# Binding the H53–F54 edge of an HpcH/HpaI aldolase/citrate lyase domain protein

The landmark of this site is a phenylalanine in a loop of the target, an aromatic ring that several greasy side chains of the starting binder lean on. The target is an HpcH/HpaI aldolase/citrate lyase domain-containing protein from Mycoplasmatota, and the binder is a minibinder of 94 residues. Structures and binding outcomes on this page all come from a structure prediction model; none is measured.

Target: MRKSLLFIPANHPGMLQNVDIFDADGIIFDLEDGVALTEKDAAMDLLASFFKHFHLKNIEKIVRINEINDLDLIMCEQIDTVCLPKADTDVLKLLDKKLSTLEKKYRLTHKIQVIALIETPESILNALSIAKQPRVNGLLLGAEDLSTYLGVRRTLEGKEIEFARNMVIYAAKSMGIDAIDTPFTDTNDIDGLNKDIEYAKQLGMNAKACIHPNQIESVNHLFRPSQEDILFAQKILLAKEQADREGLGAFSVDGKMVDKPIIDRALQIIKASKE

Starting binder: DLSEFFAKPENPREADVDELQYELLQELKPYFSPRQLLQVWNLSDRVPEMETEEELDEAIEEFERELSKDASPEVLELMPKIVERQRQMFEILQ

This is the structural model for those sequences.
Amino acid sequence: MRKSLLFIPANHPGMLQNVDIFDADGIIFDLEDGVALTEKDAAMDLLASFFKHFHLKNIEKIVRINEINDLDLIMCEQIDTVCLPKADTDVLKLLDKKLSTLEKKYRLTHKIQVIALIETPESILNALSIAKQPRVNGLLLGAEDLSTYLGVRRTLEGKEIEFARNMVIYAAKSMGIDAIDTPFTDTNDIDGLNKDIEYAKQLGMNAKACIHPNQIESVNHLFRPSQEDILFAQKILLAKEQADREGLGAFSVDGKMVDKPIIDRALQIIKASKE
Amino acid sequence: DLSEFFAKPENPREADVDELQYELLQELKPYFSPRQLLQVWNLSDRVPEMETEEELDEAIEEFERELSKDASPEVLELMPKIVERQRQMFEILQ
Repeated sequence: MRKSLLFIPANHPGMLQNVDIFDADGIIFDLEDGVALTEKDAAMDLLASFFKHFHLKNIEKIVRINEINDLDLIMCEQIDTVCLPKADTDVLKLLDKKLSTLEKKYRLTHKIQVIALIETPESILNALSIAKQPRVNGLLLGAEDLSTYLGVRRTLEGKEIEFARNMVIYAAKSMGIDAIDTPFTDTNDIDGLNKDIEYAKQLGMNAKACIHPNQIESVNHLFRPSQEDILFAQKILLAKEQADREGLGAFSVDGKMVDKPIIDRALQIIKASKE
Repeated sequence: DLSEFFAKPENPREADVDELQYELLQELKPYFSPRQLLQVWNLSDRVPEMETEEELDEAIEEFERELSKDASPEVLELMPKIVERQRQMFEILQ
């Protein structure tokens, strides 16, 4: 289960060389908007060299491609996931065919997964159809591109992207895949970041993209169940054991009725706390 | 062998600094927490933007103060090496 994904421009060796110290669950090596058009060929050469010389363990390695044919130049065993910008179902089908060809060509020992970047009004409305596409195991909201399409300004409160967040969350949850929140763009505002994470988590996001290493600790910490949540979940499960001995299908904890959905949520919280 | 990765014909001084930073951070990994490694990285990342030794001295002083708050004896013993490497990086870039 992902929590933090760090974007790193693929043309910056100083950033690439240090990915193993940033403590992110995954790195998104960016060949798209993070790299100037005149530098994309050099970025692909550098990234291929990076994968040849650095062997990263316990880190998901994700590449945000600029176009599908980028994969011909960079594919290797180290790549776990491809991030597709401006995802739509037709492009995702083409990507699936391309990845199947490359998996065979390079004799990969794993199946390449896909994160679909949902960043247009149309893709928000089609989020479930996108989530159903082959290989898709995460939906990532791109709020900066989306707000430009909508003609709205980003705010700390995030009202302008609330509908988009919910559409991504519902589509991702219906497929049992990751709901990944948009980056927080003010890299100097940790308090604002923390509020944004807490709000996104409250809506149902389980992960967040980062654009600076200083954001990773907050994302990793705040997407874990709180100690209060863990203690309450433990209390529910103890009460469930007693209720089962008495043959009761419903019971009370701290003045609140507890039934199967609440028990199931308590089990999910305990499982997440051990991850 | 990382020499081909660090070889940058357009920015040879920056490549030298990158290699020194990489070597330092790898030496620190067994003793430093992720938060402490990030503190070292953040200092290194600021060095290319510094124009004067006074700016470097101020950044180093802040770094030493923050790192010392919860540092083990091993972390404290390595602090002078970290500082020396930052000064070396600054000198190369000037």

That phenylalanine is F54. In the starting design, binder residues L2, F5 and Y22 all rest on it. Further along, helices 2 and 3 of the binder cover target residues I21 and F22, with charged and polar contacts around them. Each mutant below is compared with the working design, meaning the best so far. A mutant predicted to do better takes over that role; otherwise its swaps are dropped.

## Helices 1 and 2 over F54 and Q17

Owing to F5I and Q26Y, the complex is predicted to weaken, and by a wide margin. In the working design, F5 on helix 1 sits against the target's P13, L46, F50 and F54, while Q26 on helix 2 hydrogen-bonds to the target's D20. The model cannot place this mutant with confidence, so its new contacts are unreadable. Isoleucine is greasy but has no aromatic ring, which may matter in such company.

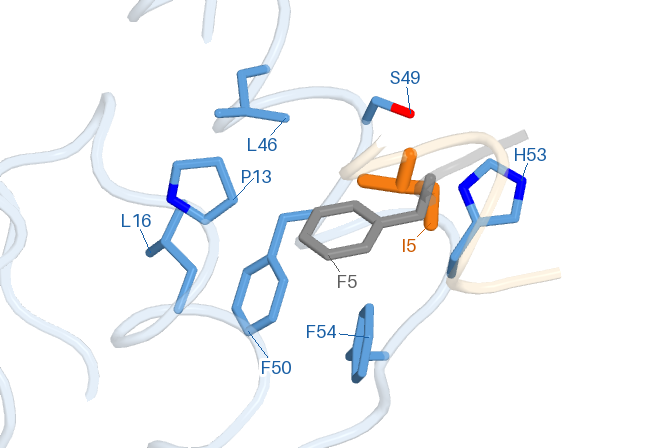
F5I beside target residues P13, L16, L46, S49, F50, H53 and F54, with the old side chain gray, the new one orange and the target blue. These views use one predicted model apiece and draw its polar contacts as dashes; the text goes by what most predictions agree on, which may be fewer bonds.

Given K8M and Y22S, the mutant is expected to fall far short of the working design in binding the target. K8, on helix 1, touches the target's P13; Y22, on helix 2, covers Q17 and F54. Again there is no trustworthy pose to compare. Serine is small and polar, so it probably cannot replace the tyrosine ring against F54.

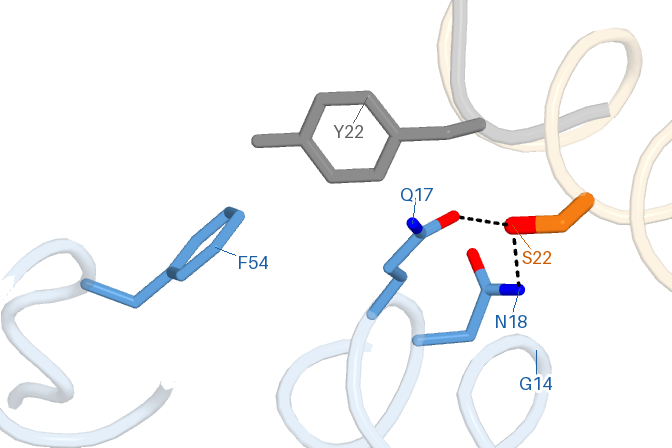
Y22S beside target residues G14, Q17, N18 and F54.

## Helix 3 at F22, and the start of helix 2

The complex formed by the target and the binder bearing L38I and R85K is likely tighter than with the working design. On helix 3, L38 touches the target's F22, P213 and N214; I38 keeps F22 and P213 but lets go of N214. R85, on helix 5, has no steady target contact, and neither does K85. A few contacts elsewhere also disappear, including F5 on P13, so the contacts don't explain the gain. Both swaps carry forward.

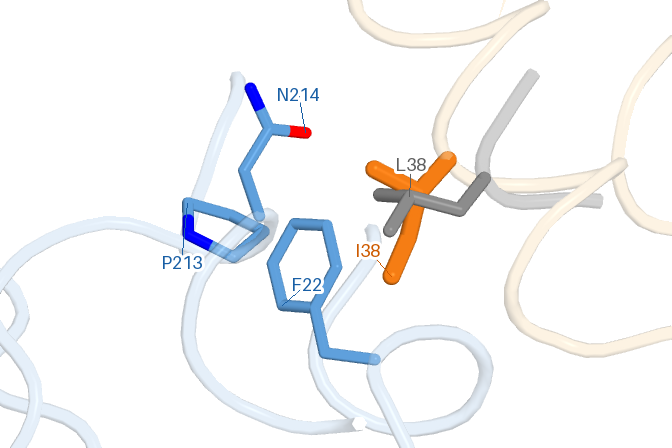
L38I beside target residues F22, P213 and N214.

Entry for E10K and D18L; relative to the working design, predicted binding improves. D18, at the start of helix 2, offers only a backbone hydrogen bond to the target's Q17. L18 keeps that bond and adds side-chain contact with P13 and Q17, a plausible benefit because leucine suits a nonpolar proline better than a charged aspartate does. Residue 10, in a loop, touches nothing steadily before or after. Elsewhere, F5 regains P13 and reaches L16, and K8 forms a salt bridge with the target's D45. Both swaps join the working design, their separate shares unknown.

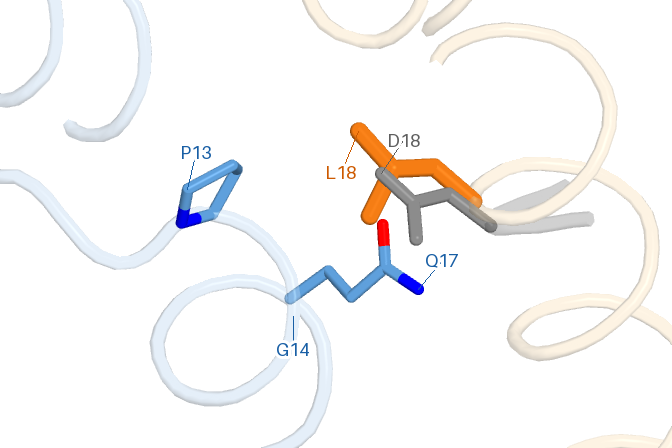
D18L beside target residues P13, G14 and Q17.

## Helix 1 and helix 3 together

The F6K, L37H mutant's predicted grip on the target is much looser than before. F6, on helix 1, only grazes the target's Q17, and K6 only grazes L46. On helix 3, H37 still rests on I21, as L37 does, though a more polar ring is probably a poorer partner for that greasy side chain. The salt bridges from E4 to K52 and from K8 to D45 vanish too.

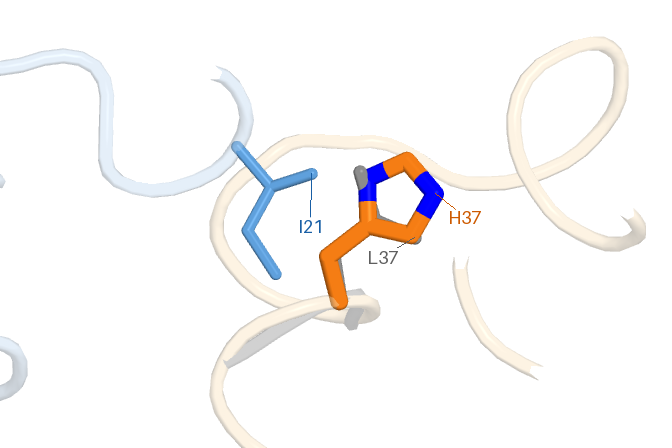
L37H beside target residue I21.

Per the model, F5Q and W41L probably impair recognition of the target severely. F5 now spans P13, L16, Q17, L46, S49, F50 and F54; Q5 merely brushes H53. W41, on helix 3, covers M15, N18, F22 and P213 and hydrogen-bonds to the backbone of G14, whereas L41 meets only I21 and F22. The whole pose shifts, and E4 loses both K52 and H53. Polar glutamine is probably a poor stand-in for a greasy ring at position 5.

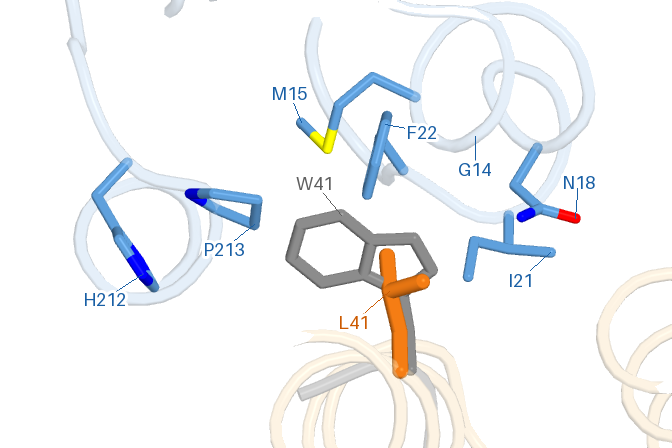
W41L beside target residues G14, M15, N18, I21, F22, H212 and P213.

Owing to K8N and W41V, the complex is predicted to weaken greatly. K8 pairs with the target's D45 and lies along L46 and S49; N8 scarcely reaches L46. V41 retains the target's N18 and F22 but gives up M15, P213 and the hydrogen bond to G14. Asparagine carries no charge to pair with D45, and valine is far smaller than tryptophan, so either swap could contribute.

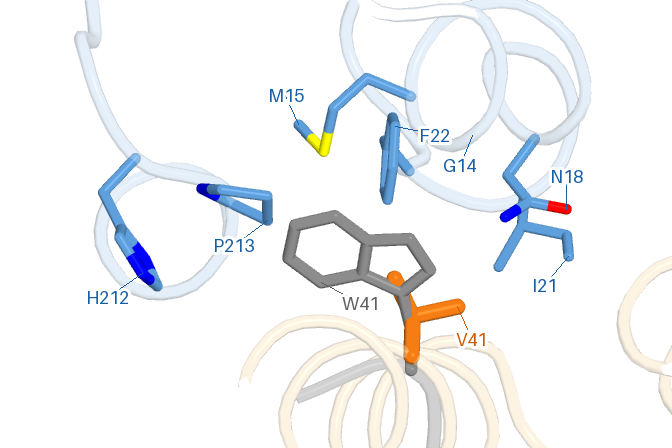
W41V beside target residues G14, M15, N18, I21, F22, H212 and P213.

Given K8L and L37G, the mutant is expected to fall short of the working design in binding the target. L8 still covers the target's L46 but loses S49 and the salt bridge with D45, as an uncharged side chain must. G37, with no side chain to offer, hardly meets I21. The two losses arrive together and cannot be ranked.

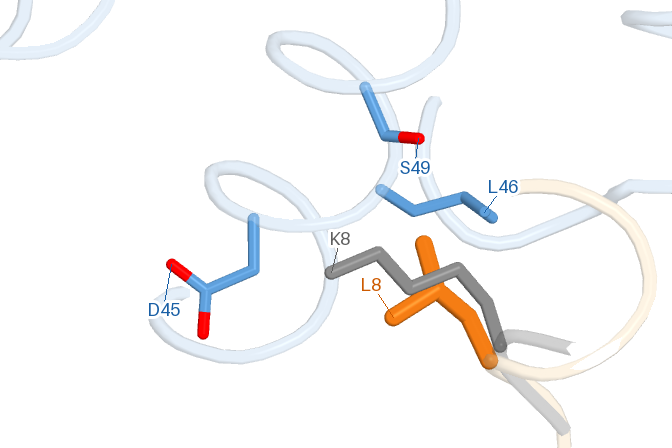
K8L beside target residues D45, L46 and S49.

The complex formed by the target and the binder bearing F5D and L25A is likely far looser than with the working design. D5 trades the broad contact of F5 for H53 alone, and the neighboring F6 moves onto L16, Q17 and L46 without rescuing the prediction. On helix 2, L25 sits on I21, while A25 just skims N18 and I21 of the target. A charged aspartate is probably unwelcome among so many nonpolar side chains.

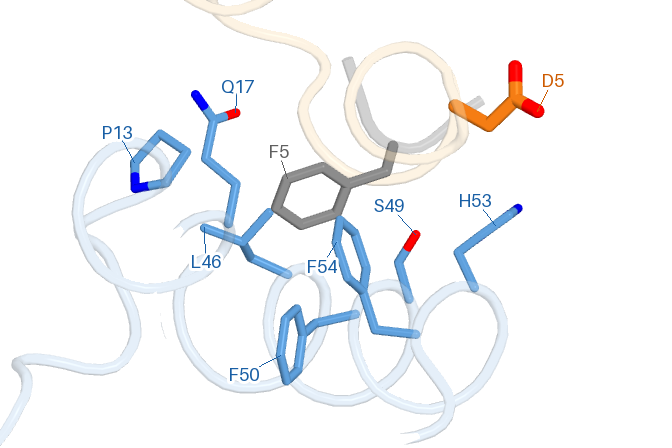
F5D beside target residues P13, Q17, L46, S49, F50, H53 and F54.

## The N-terminal segment and the helix 3 flank

Entry for L2F and E4S; relative to the working design, predicted binding deteriorates sharply. L2, in the loop before helix 1, rests on H53 and F54. E4, on helix 1, forms a salt bridge with K52 and also hydrogen-bonds to H53. Neither F2 nor S4 keeps a steady target contact, and F5 loses P13, L16 and L46. Serine has no charge to offer K52; why the still-greasy F2 comes away is not clear from the contacts.

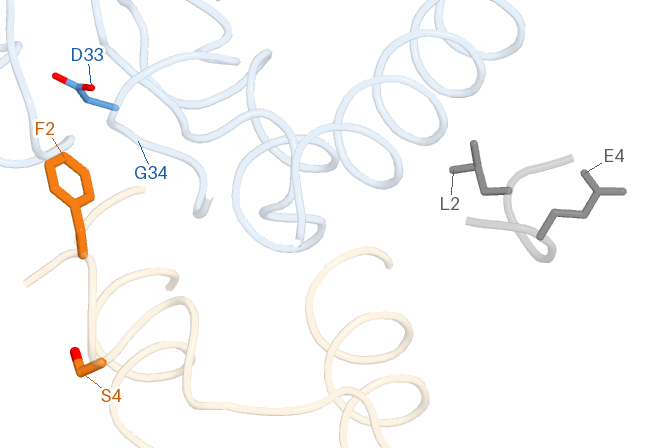
L2F and E4S beside target residues D33 and G34, with the old binder laid onto the new pose.

The F6L, P34M mutant's predicted grip on the target is much looser than before. L6 grazes Q17 just as F6 does. At the start of helix 3, M34 keeps P34's contact with D23 and even adds I21. The visible damage lies elsewhere: L2 leaves H53 and F54, and E4 loses its salt bridge with K52. The contacts at the swapped positions don't account for so large a drop.

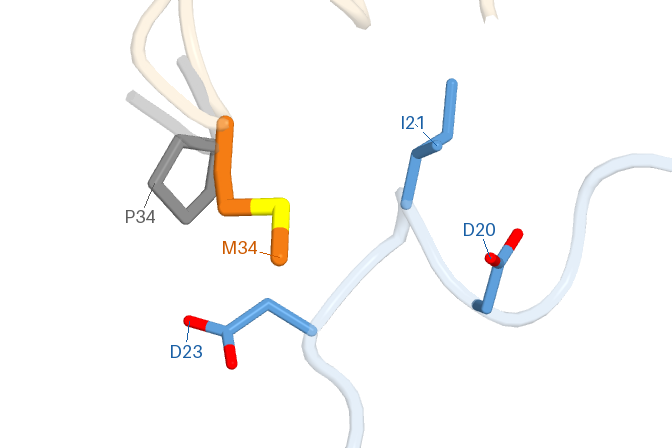
P34M beside target residues D20, I21 and D23.

Per the model, D1V and I38V probably impair recognition of the target badly. D1, in the N-terminal loop, barely meets H53, while V1 settles on F54. On helix 3, V38 keeps P213 and picks up N214 but loses F22, perhaps because valine is slightly smaller than isoleucine. L2 shifts from H53 to Q17, E4 again loses K52, and F5 loses P13, so the harm cannot be pinned on one swap.

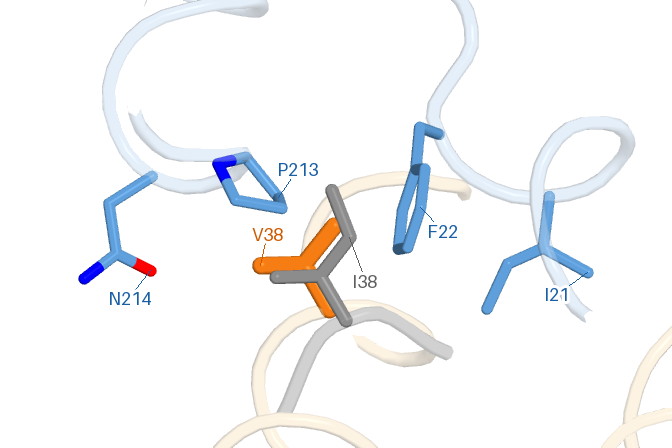
I38V beside target residues I21, F22, P213 and N214.

Owing to P34F and L37K, the complex is predicted to weaken. F34 gains I21 while holding D23, and K37 stays on I21. Yet Q26 loses its hydrogen bond to D20, and K29 lets go of I21. A lysine's charge is probably a poor match for isoleucine, though this pairing doesn't isolate it.

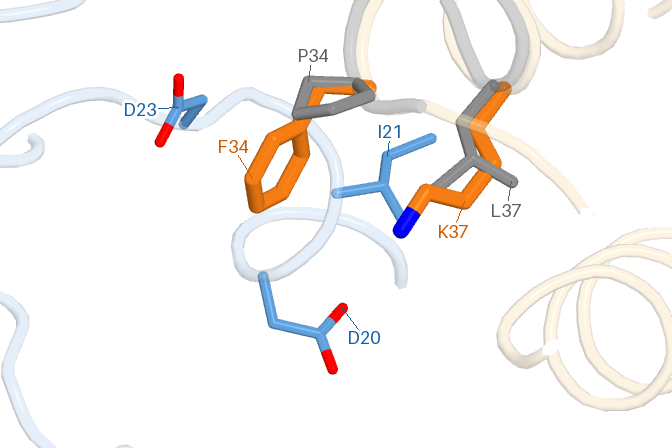
P34F and L37K beside target residues D20, I21 and D23.

## Helix 2 again, with E4 and W41

Given L18F and Q26N, the mutant is expected to fall short of the working design in binding the target. F18 keeps the backbone hydrogen bond to Q17 and the contact with P13, but its side chain swaps Q17 for G14. N26 has no steady contact, whereas Q26 bonds to D20; the shorter side chain may simply not reach. F5 also loses L16.

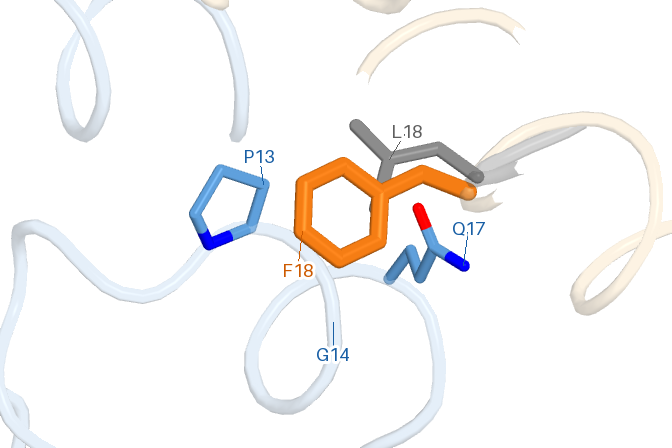
L18F beside target residues P13, G14 and Q17.

The complex formed by the target and the binder bearing E4S and L37A is likely far looser than with the working design. S4 still touches H53 but loses its hydrogen bond there and the salt bridge with K52, since serine is uncharged. A37 is too small to do more than graze I21. K8's salt bridge with D45 goes as well.

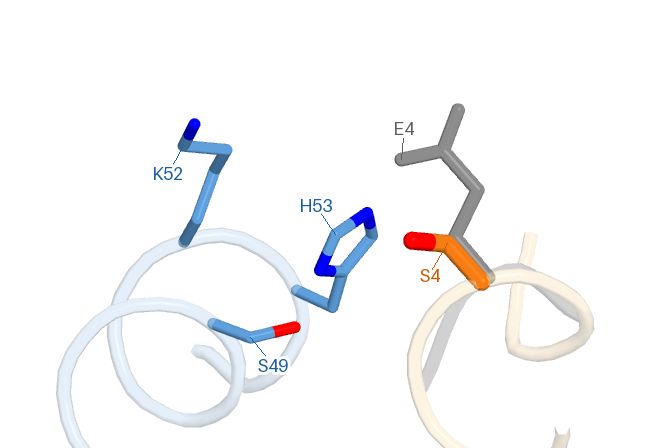
E4S beside target residues S49, K52 and H53.

Entry for L18N and W41F; relative to the working design, predicted binding persists about unchanged. The binder's N18 retains the backbone hydrogen bond to Q17 but loses side-chain contact with P13 and Q17. F41 gives up P213 and the hydrogen bond to G14, yet stays on the target's M15, N18 and F22. Keeping an aromatic ring there may be what matters. Neither swap is carried forward.

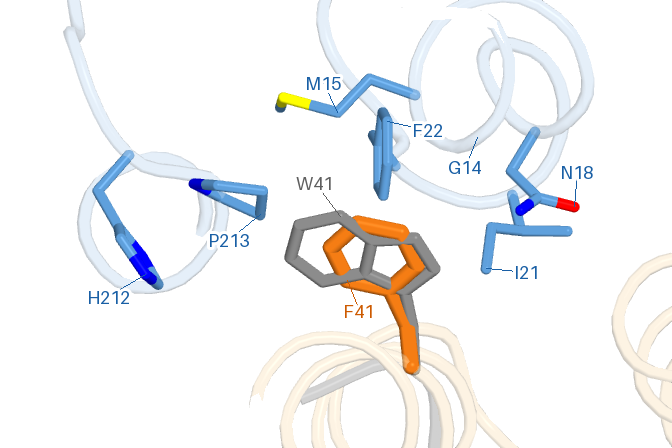
W41F, in the mutant that also has L18N, beside target residues G14, M15, N18, I21, F22, H212 and P213.

The F6Y, W41F mutant's predicted grip on the target is tighter than before. Y6 forms a hydrogen bond with Q17, where F6 only grazes it; tyrosine's hydroxyl gives it a polar group that phenylalanine lacks. F41 again covers M15, N18 and F22 without the bond to G14. The new bond is a plausible source of the gain, but F6Y is never tried alone. Both swaps carry forward.

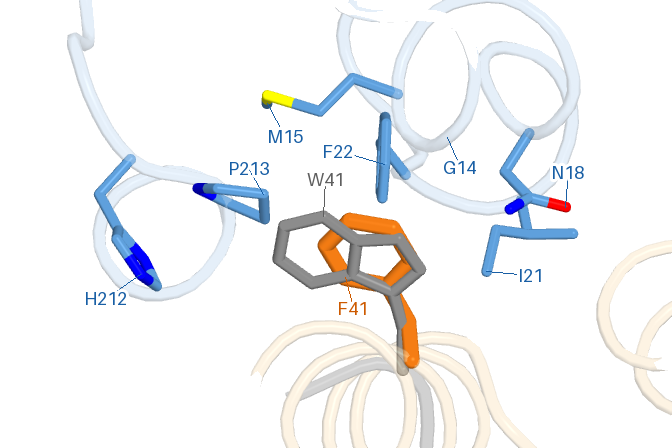
W41F, in the mutant that also has F6Y, beside target residues G14, M15, N18, I21, F22, H212 and P213.

This last mutant is the overall best. It differs from the start by F6Y, E10K, D18L, L38I, W41F and R85K, and it is predicted to bind far better, with a confident modelled interface.

Final binder: DLSEFYAKPKNPREADVLELQYELLQELKPYFSPRQLIQVFNLSDRVPEMETEEELDEAIEEFERELSKDASPEVLELMPKIVEKQRQMFEILQ

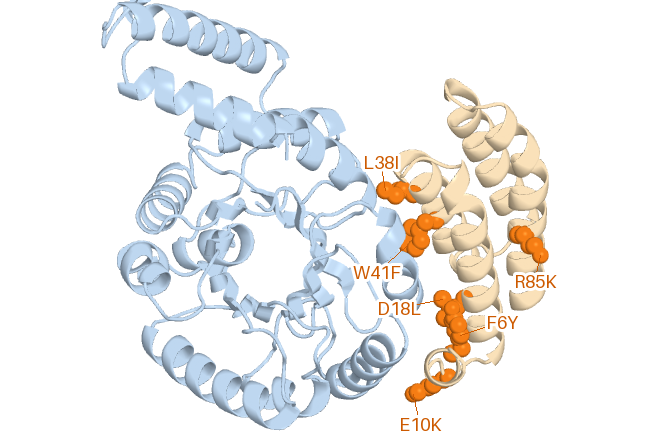
The whole final complex, with the target pale blue, the binder pale orange and the side chains that differ from the start as orange spheres.

## What this target wants from a binder

The predictions favor a phenylalanine at binder position 5, set among P13, L46, F50 and F54. Isoleucine, glutamine and aspartate there all come with large predicted losses, each alongside another swap. Leucine at 2 and tyrosine at 22 extend the cover over F54. Tyrosine at 6 looks promising for its bond to Q17, while lysine and leucine there sit in much weaker mutants.

Charge belongs at the rim: glutamate at 4 for K52, lysine at 8 for D45, lysine at 29 for D20 and arginine at 35 for E217. The last two are never tested, but both mutants with E4S and all three that neutralize K8 are predicted to be worse. Glutamine at 26 seems worth keeping for D20.

Over I21 and F22, the predictions favor a greasy middle: leucine at 25 and 37, isoleucine at 38 and an aromatic ring at 41. Phenylalanine at 41 holds up in both its mutants, while leucine and valine accompany large losses. Leucine at 18 is a reasonable choice but not a proven need, since asparagine there comes out level alongside W41F.

Things to avoid are polar or charged side chains at 5, shrinking 37 to alanine or glycine, and removing charge at 4 or 8. Because every mutant carries two swaps, these are leanings to test one at a time.